An arginine stands at one end of the binding site on the target, a LuxR family DNA-binding response regulator, as a charged landmark beside a stretch of leucine, valine and isoleucine side chains. The binder is a helical minibinder of 93 residues. All structures and binding effects described here are computed, and none is measured.

Target sequence: MSLTVVLAEDSPLMRDGLVGVLTRFGHRVVAAVDDAEALISAVREHGPDIAVTDVRMPPDNTDDGLRAAVALRHEYPTLPVLVLSQYIEQSYAAHLLDLGSDTGVGYLLKDRVSAVGEFVDAVAQVAAGATVIDPEVVRQLLNRRRDPLQRLTPREREVLALMAEGRTNAAIARELYVTEAAVNKHVSNILQKLDLHLDGLGHRRVLAVLTYLRA

Starting binder: ESDRERFRKLANRLSKRIWKLIFRLIDVFDANPDISPSRARQVIALIYRLVDKLIELYAAKKDPNYKFSDAIGAALLAEQAEFQAEADRLAAQ

Predicted complex (target, then binder):
């Protein structure tokens, strides 16, 4: 079935690629635009079967595409919307789910759009009223929340393990055959990646060790 | 309305409810920074069961030979109620 599509993507290479893919699979891209205001205008003008938009677009490059999708769903409650995002944002996915119970919504990672058949199938499914979210979103969200150690490099995990044994940075440096300055850098990166703060507590190292042991 | 169309509509509705449960369960970690390892494992296990159901519903929608019936619809709704109840229990702990 041929669908009419309004596409909003600010990357020219990605935009041309998505137009090419949709056209190859029998769809008609009636407008391909590069900002949120143009998206809204194109949907009003063309009345497409589906709007496909990037989350982050000019002018603010934060969530303008998402806000435009929400605004469009307010104005056109039955408009299927597929949102493309470079990064996993749970709040964005949850917000899209609240846009109506029986209309199509989708949230895909831009990394996964290179699987051409999956992208085109998602477009068709969302246009037909489905909710389509990449299941990989779940794994990545859980990894960031449940196991913050996944954010550490193998070397950083090795350093953290030695910290958990109660070794000083100097002792870790000797064990790993590196300078103490290199260990200090690894420790700083570990504390930053585990999102540990110095808010008057003064024991970030202990909190990092507890994070390791609680995993 | 055909059985296939009835199934498609039900699967779409259930999939949306399942996604809402998944994100609500992920929020348990933000609401409970001191969550016990045992509770965390139960939450994660339920999340993956919900993901498996999503994959099954998607595959069934694409299967031209899938046979939908009122009995299957009732079973899917009952399973959804069980998912909801388990999620409510885990979120309340």
């Amino acid at each position: 079935m041929s669908l009419t599509v309004v596409l909003a993507e600010d990357s020219p290479l990605m935009r041309d690629g998505l137009v090419g893919v949709l056209t190859r699979f029998g769809h008609r891209v009636v407008a391909a635009v590069d900002d949120a205001e143009a998206l809204i205008s194109a949907v009003r003008e063309h009345g497409p079967d589906i709007a496909v938009t990037d989350v982050r677009m000019p002018p603010d490059n934060t969530d303008d595409g998402l806000r435009a999708a929400v605004a469009l769903r307010h104005e056109y409650p039955t408009l299927p919307v597929l949102v493309l995002s470079q990064y996993i944002e749970q709040s964005y996915a949850a917000h899209l789910l609240d846009l109506g119970s029986d209309t199509g919504v989708g949230y895909l990672l831009k990394d996964r759009v290179s699987a051409v058949g999956e992208f085109v199938d998602a477009v068709a499914q969302v246009a037909a009223g489905a909710t389509v979210i990449d299941p990989e979103v779940v794994r990545q969200l859980l990894n960031r929340r449940r196991d913050p150690l996944q954010r550490l490099t193998p070397r950083e995990r090795e350093v953290l393990a030695l910290m958990a044994e109660g070794r000083t940075n100097a002792a870790i440096a000797r064990e790993l055959y590196v300078t103490e300055a290199a260990v200090n850098k690894h420790v700083s990166n570990i504390l930053q990646k585990l999102d540990l703060h110095l808010d008057g507590l003064g024991h970030r190292r202990v909190l990092a060790v507890l994070t390791y042991l609680r995993a | 309305e055909s059985d296939r169309e009835r199934f498609r509509k039900l699967a779409n509705r259930l999939s949306k409810r399942i996604w809402k449960l998944i994100f609500r369960l992920i929020d348990v970690f933000d609401a409970n920074p001191d969550i016990s390892p045992s509770r965390a494992r139960q939450v994660i296990a339920l999340i993956y069961r919900l993901v498996d159901k999503l994959i099954e519903l998607y595959a069934a929608k694409k299967d031209p030979n899938y046979k939908f019936s009122d009995a299957i619809g009732a079973a899917l709704l009952a399973e959804q109620a069980e998912f909801q109840a388990e999620a409510d229990r885990l979120a309340a702990q």

Each candidate is built on and compared with the reference, the best design so far, which is initially the starting binder. Edits are always to the binder, and every residue cited with a number of 90 or above is the target's.

## Candidate 1: Phe23Gly + Phe29Tyr

In the binder's first helix, Phe23 rests against target Gln90, Ala93, Leu97, Ile133, Val137 and Leu141, while Phe29 grazes Leu142 and Arg145. The pair of edits is predicted to be damaging. No reliable bound arrangement emerges. Losing the ring from a broad nonpolar patch is a plausible cause, although neither edit is isolated.

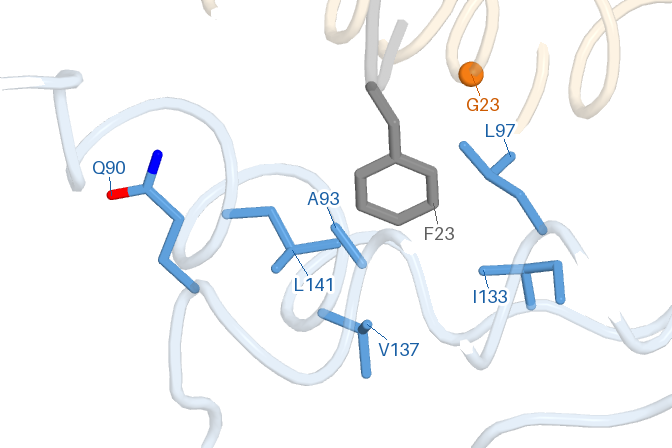
Phe23Gly, with the old side chain in gray, the new residue in orange and target residues, including Leu97, Ile133 and Leu141, in blue. Throughout, dashed lines are the polar contacts of just the one model drawn; the text goes by what most predictions agree on, which may be fewer bonds.

## Candidate 2: Asn12Trp + Trp19Glu

Earlier in that helix, Asn12 touches target Ala130, and Trp19 covers Leu97, Ile133, Pro135 and Val138. Replacing both is predicted to be damaging, and the binder cannot be placed with confidence. Glutamate probably suits this hydrophobic surface poorly, but the bulk at position 12 may also contribute.

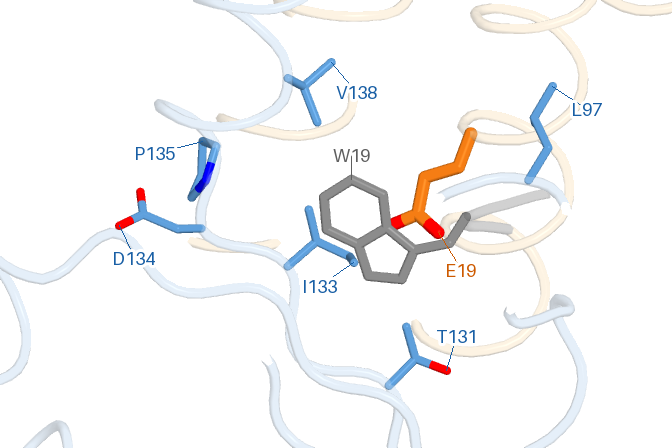
Trp19Glu beside target Leu97, Ile133, Pro135 and Val138.

## Candidate 3: Tyr48Ile

Tyr48, in the second helix, lies against target Leu142. Isoleucine here is predicted to be damaging. The complex becomes uncertain, perhaps because a shorter, branched side chain cannot cover the leucine as the ring does.

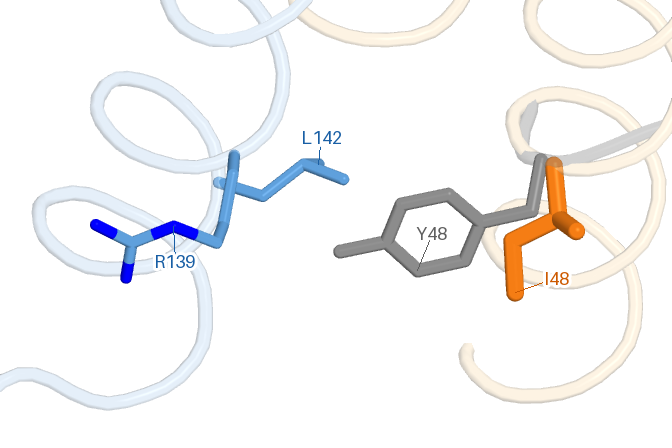
Tyr48Ile, overlaid on the reference pose, near target Arg139 and Leu142.

## Candidate 4: Phe23Ala + Tyr48Trp

These edits shrink the side chain spanning target Leu97 and Leu141 and enlarge the one on Leu142. Together they are predicted to be damaging. Without a dependable model of the complex, the cause is open: alanine may leave a gap, tryptophan may fit badly, or both.

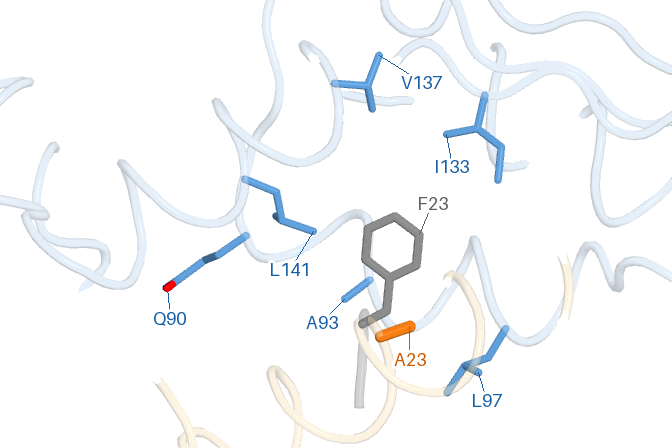
Phe23Ala among target Ala93, Leu97, Val137 and Leu141.

## Candidate 5: Ile26Glu

From the first helix, Ile26 contacts target Gln90, Leu141 and Arg145. The edit is predicted to be damaging and leaves the binding mode unresolved. Despite the nearby arginine, the cost of stripping water from a carboxylate beside Leu141 likely dominates.

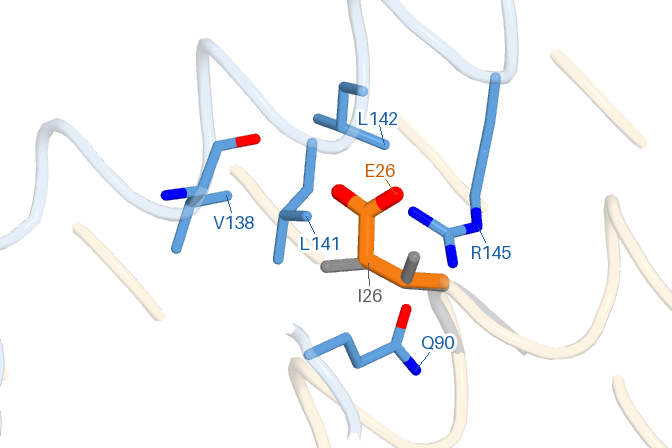
Ile26Glu, overlaid on the reference pose, with target Gln90, Leu141 and Arg145.

## Candidate 6: Phe23Asn + Asp27Gly

Phe23 occupies its nonpolar patch, and Asp27, one turn along, hydrogen-bonds to target Gln90. This combination is predicted to be damaging, with no trustworthy placement of the binder. Lost packing, a lost hydrogen bond and glycine's tendency to loosen helices could each play a part.

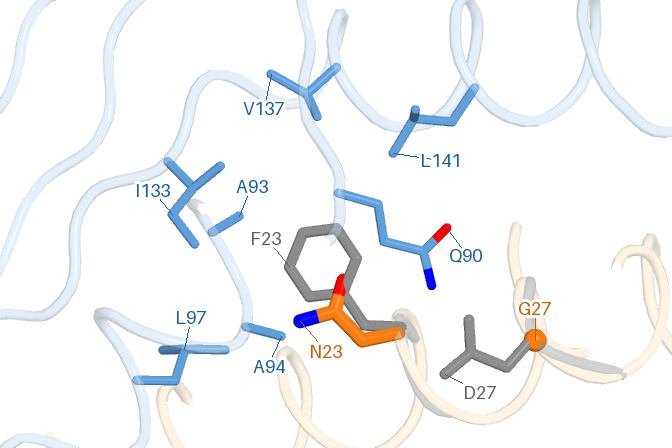
Phe23Asn + Asp27Gly, overlaid on the reference pose, facing target Gln90, Ala93, Leu97 and Leu141.

## Candidate 7: Lys16His + Phe29Leu

In the first helix, Lys16 touches target Leu97 and Ser101 and hydrogen-bonds to the Gly100 backbone, while Phe29 makes only glancing contact with Leu142 and Arg145. The pair is predicted to be strongly advantageous, and both edits enter the reference.

His16 retains the packing and hydrogen-bonds instead to Thr131 and the Leu97 backbone. Leu29 settles against Arg145 and bonds to it through its own backbone. Better anchoring at two distant points on the helix may explain the gain, but the contributions cannot be separated.

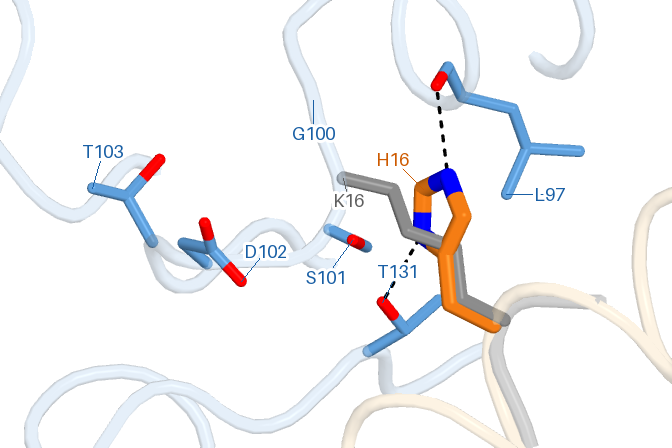
Lys16His near target Leu97, Gly100, Ser101 and Thr131.

## Candidate 8: Lys61Leu

Lys61, late in the second helix, hydrogen-bonds to target Gln125. Leucine is predicted to be advantageous and is carried forward.

Leu61 makes no lasting target contact, so the benefit appears indirect. Binder Asn12 gains hydrogen bonds to the Ala128 and Ala130 backbones and packing against Gly129. Meanwhile, His16 loses its Leu97 packing and Thr131 bond, and Tyr58 its bond to Asp121. The contacts alone do not explain why this exchange is favorable.

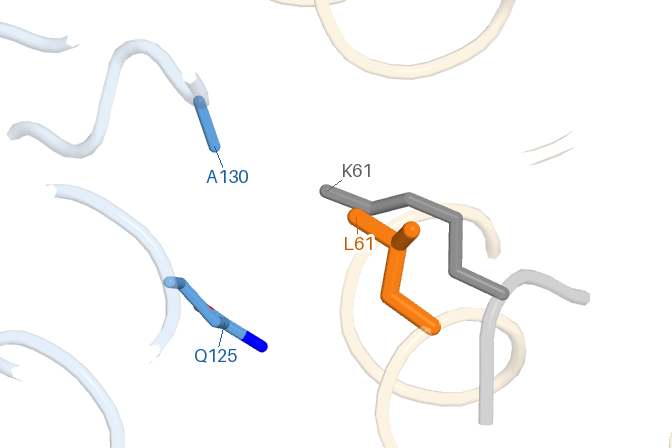
Lys61Leu with target Gln125 and Ala130.

## Candidate 9: Asn12Trp

Asn12 now sits against the target loop at Gly129 and Ala130, bonded to the backbones of Ala128 and Ala130. Tryptophan is predicted to be severely damaging. Its ring touches Ala128 and Ala130 but replaces neither bond, and binder Arg8 and Ser15 also lose bonds to the target backbone. This loop seems to need a small polar partner.

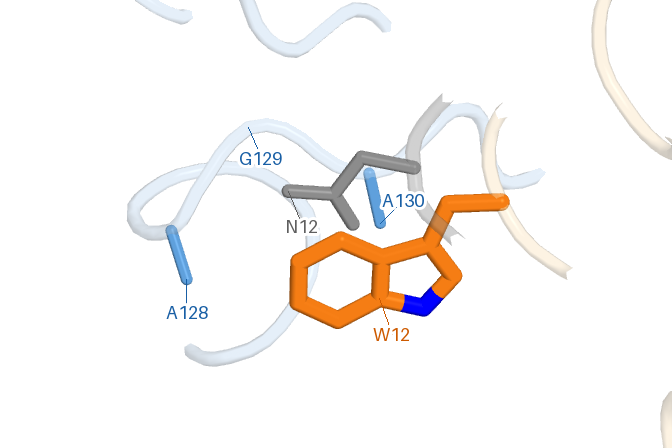
Asn12Trp against target Ala128, Gly129 and Ala130.

## Candidate 10: Tyr58Gln + Ile72Leu

Tyr58, in the second helix, lies on target Gln125 and Val132 and hydrogen-bonds to Gln125 and the Thr131 backbone. Ile72, in the third, has no persistent target contact. The double edit is predicted to be damaging. Gln58 only brushes Gln125, Leu72 stays off the interface, and Asn12 loses both hydrogen bonds. Removal of the ring is the likelier cause, though it is not tested alone.

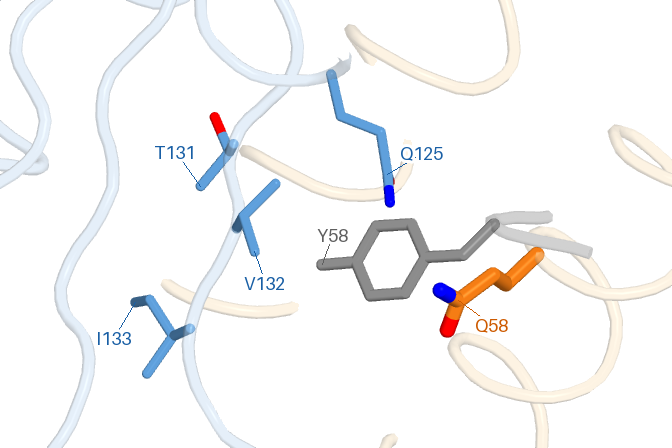
Tyr58Gln beside target Gln125, Thr131 and Val132.

## Candidate 11: Arg8Met + Asn12Tyr

Both original first-helix residues hydrogen-bond to the target backbone, Arg8 at Ala128 and Asn12 at Ala128 and Ala130. Changing them is predicted to be damaging. Met8 finds no stable partner, while Tyr12 lies along Ala128 to Ala130 without bonding. As with tryptophan at position 12, ring packing appears a poor substitute for hydrogen bonds, although either edit may be responsible.

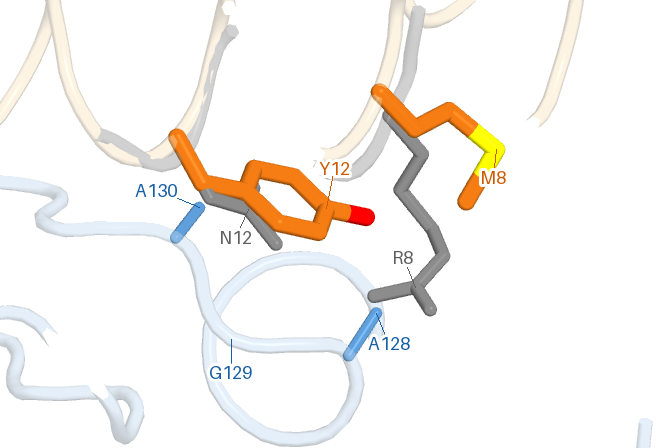
Arg8Met + Asn12Tyr near target Ala128, Gly129 and Ala130.

## Candidate 12: Ile47Lys

Ile47 extends from the second helix onto target Leu142. Lysine is predicted to be severely damaging, and no convincing complex results. A charge pressed against this hydrophobic side chain is the probable problem.

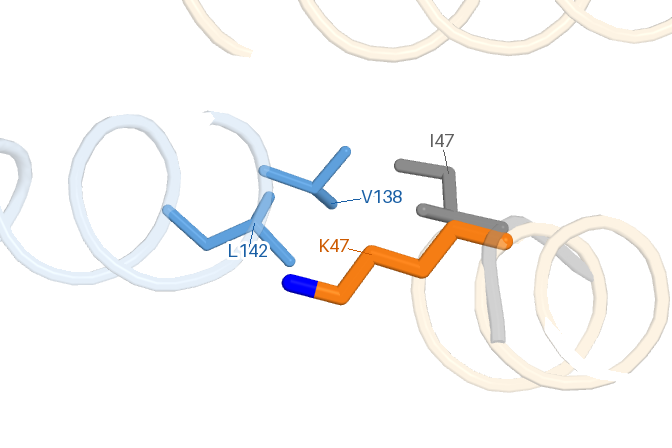
Ile47Lys, overlaid on the reference pose, with target Val138 and Leu142.

## Candidate 13: Ile47Phe

Here the same isoleucine on target Leu142 becomes aromatic. This edit is also predicted to be severely damaging. Phe47 reaches both Val138 and Leu142, but the binder shifts. Although His16 regains contacts, Asn12, Ser15 and Trp19 each lose a hydrogen bond to the target backbone. Size therefore seems to matter here as well as hydrophobicity.

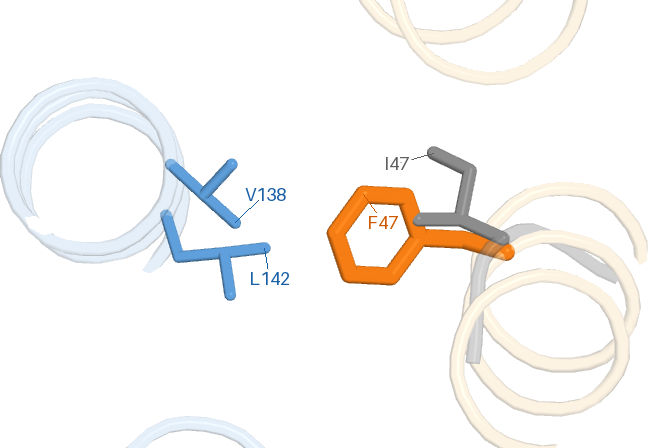
Ile47Phe near target Val138 and Leu142, with the reference binder overlaid on the new pose.

## Candidate 14: Ile26Leu

In the current reference, Ile26 rests on target Leu141. Leucine is predicted to be tolerated, with essentially no change, and the reference keeps isoleucine. Leu26 touches both Leu141 and Leu142. Set beside the glutamate result, this suggests that nonpolar character matters more here than branching.

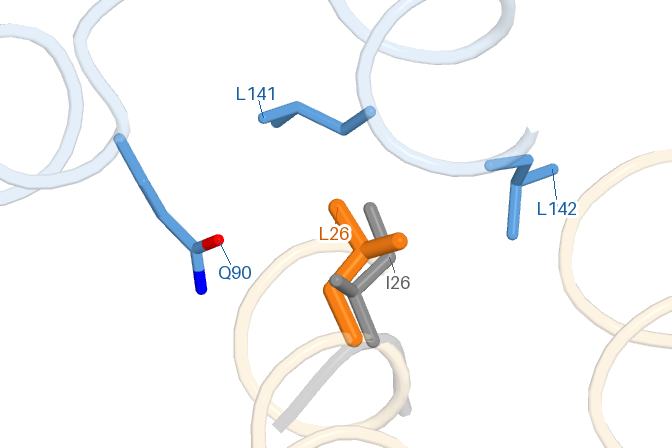
Ile26Leu beside target Gln90, Leu141 and Leu142.

## Candidate 15: Leu54Trp

Leu54, in the second helix, has no consistent contact with the target. Tryptophan is predicted to be strongly advantageous and joins the reference.

Trp54 lies against Val132 and Pro135 and hydrogen-bonds to the Thr131 backbone, which loses its bond to binder Ser15. Ile55 gains contact with Pro135, and Arg8 moves its hydrogen bond from Ala128 to Gln125. The indole probably bridges a gap that leucine cannot, supplying both a broad surface and a hydrogen-bond donor.

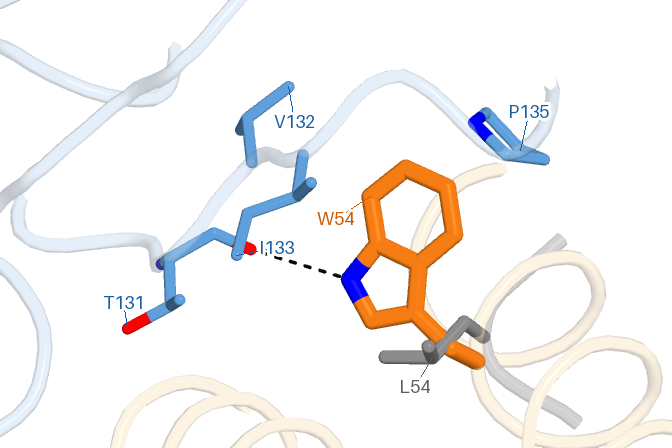
Leu54Trp with target Thr131, Val132 and Pro135.

## The resulting design and the target's preferences

Candidate 15 is the best design overall. It carries Lys16His + Phe29Leu + Leu54Trp + Lys61Leu, a combination predicted to be strongly advantageous over the start, with a confidently modelled interface.

Final binder: ESDRERFRKLANRLSHRIWKLIFRLIDVLDANPDISPSRARQVIALIYRLVDKWIELYAALKDPNYKFSDAIGAALLAEQAEFQAEADRLAAQ

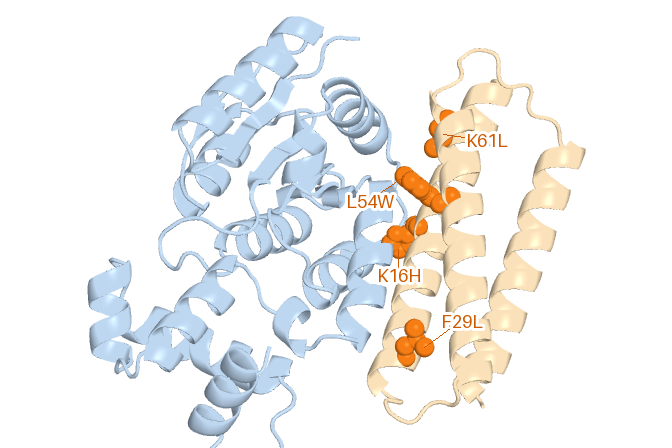
The final complex, with the target in pale blue, the binder in pale orange and side chains that differ from the start as orange spheres.

The predictions favor a hydrophobic core built from two binder helices. Aromatic Trp19 and Phe23 cover the patch around target Leu97, isoleucine or leucine at position 26 meets Leu141, and Ile47 and Tyr48 share Leu142. Trp54 and Tyr58 extend the aromatic surface to the target strand at Val132.

Around this core, they favor a small hydrogen-bonding residue at position 12, accompanied in the final model by Arg8 bonded to Gln125 and Asp27 to Gln90. His16 and Leu29 are favored as a pair, and Leu61 without direct contact. The predictions argue against charge at positions 26 and 47, bulky rings at 12 and 47, and isoleucine at 48. On the less direct evidence of combined edits, they also disfavor removing the rings at 19, 23 and 58.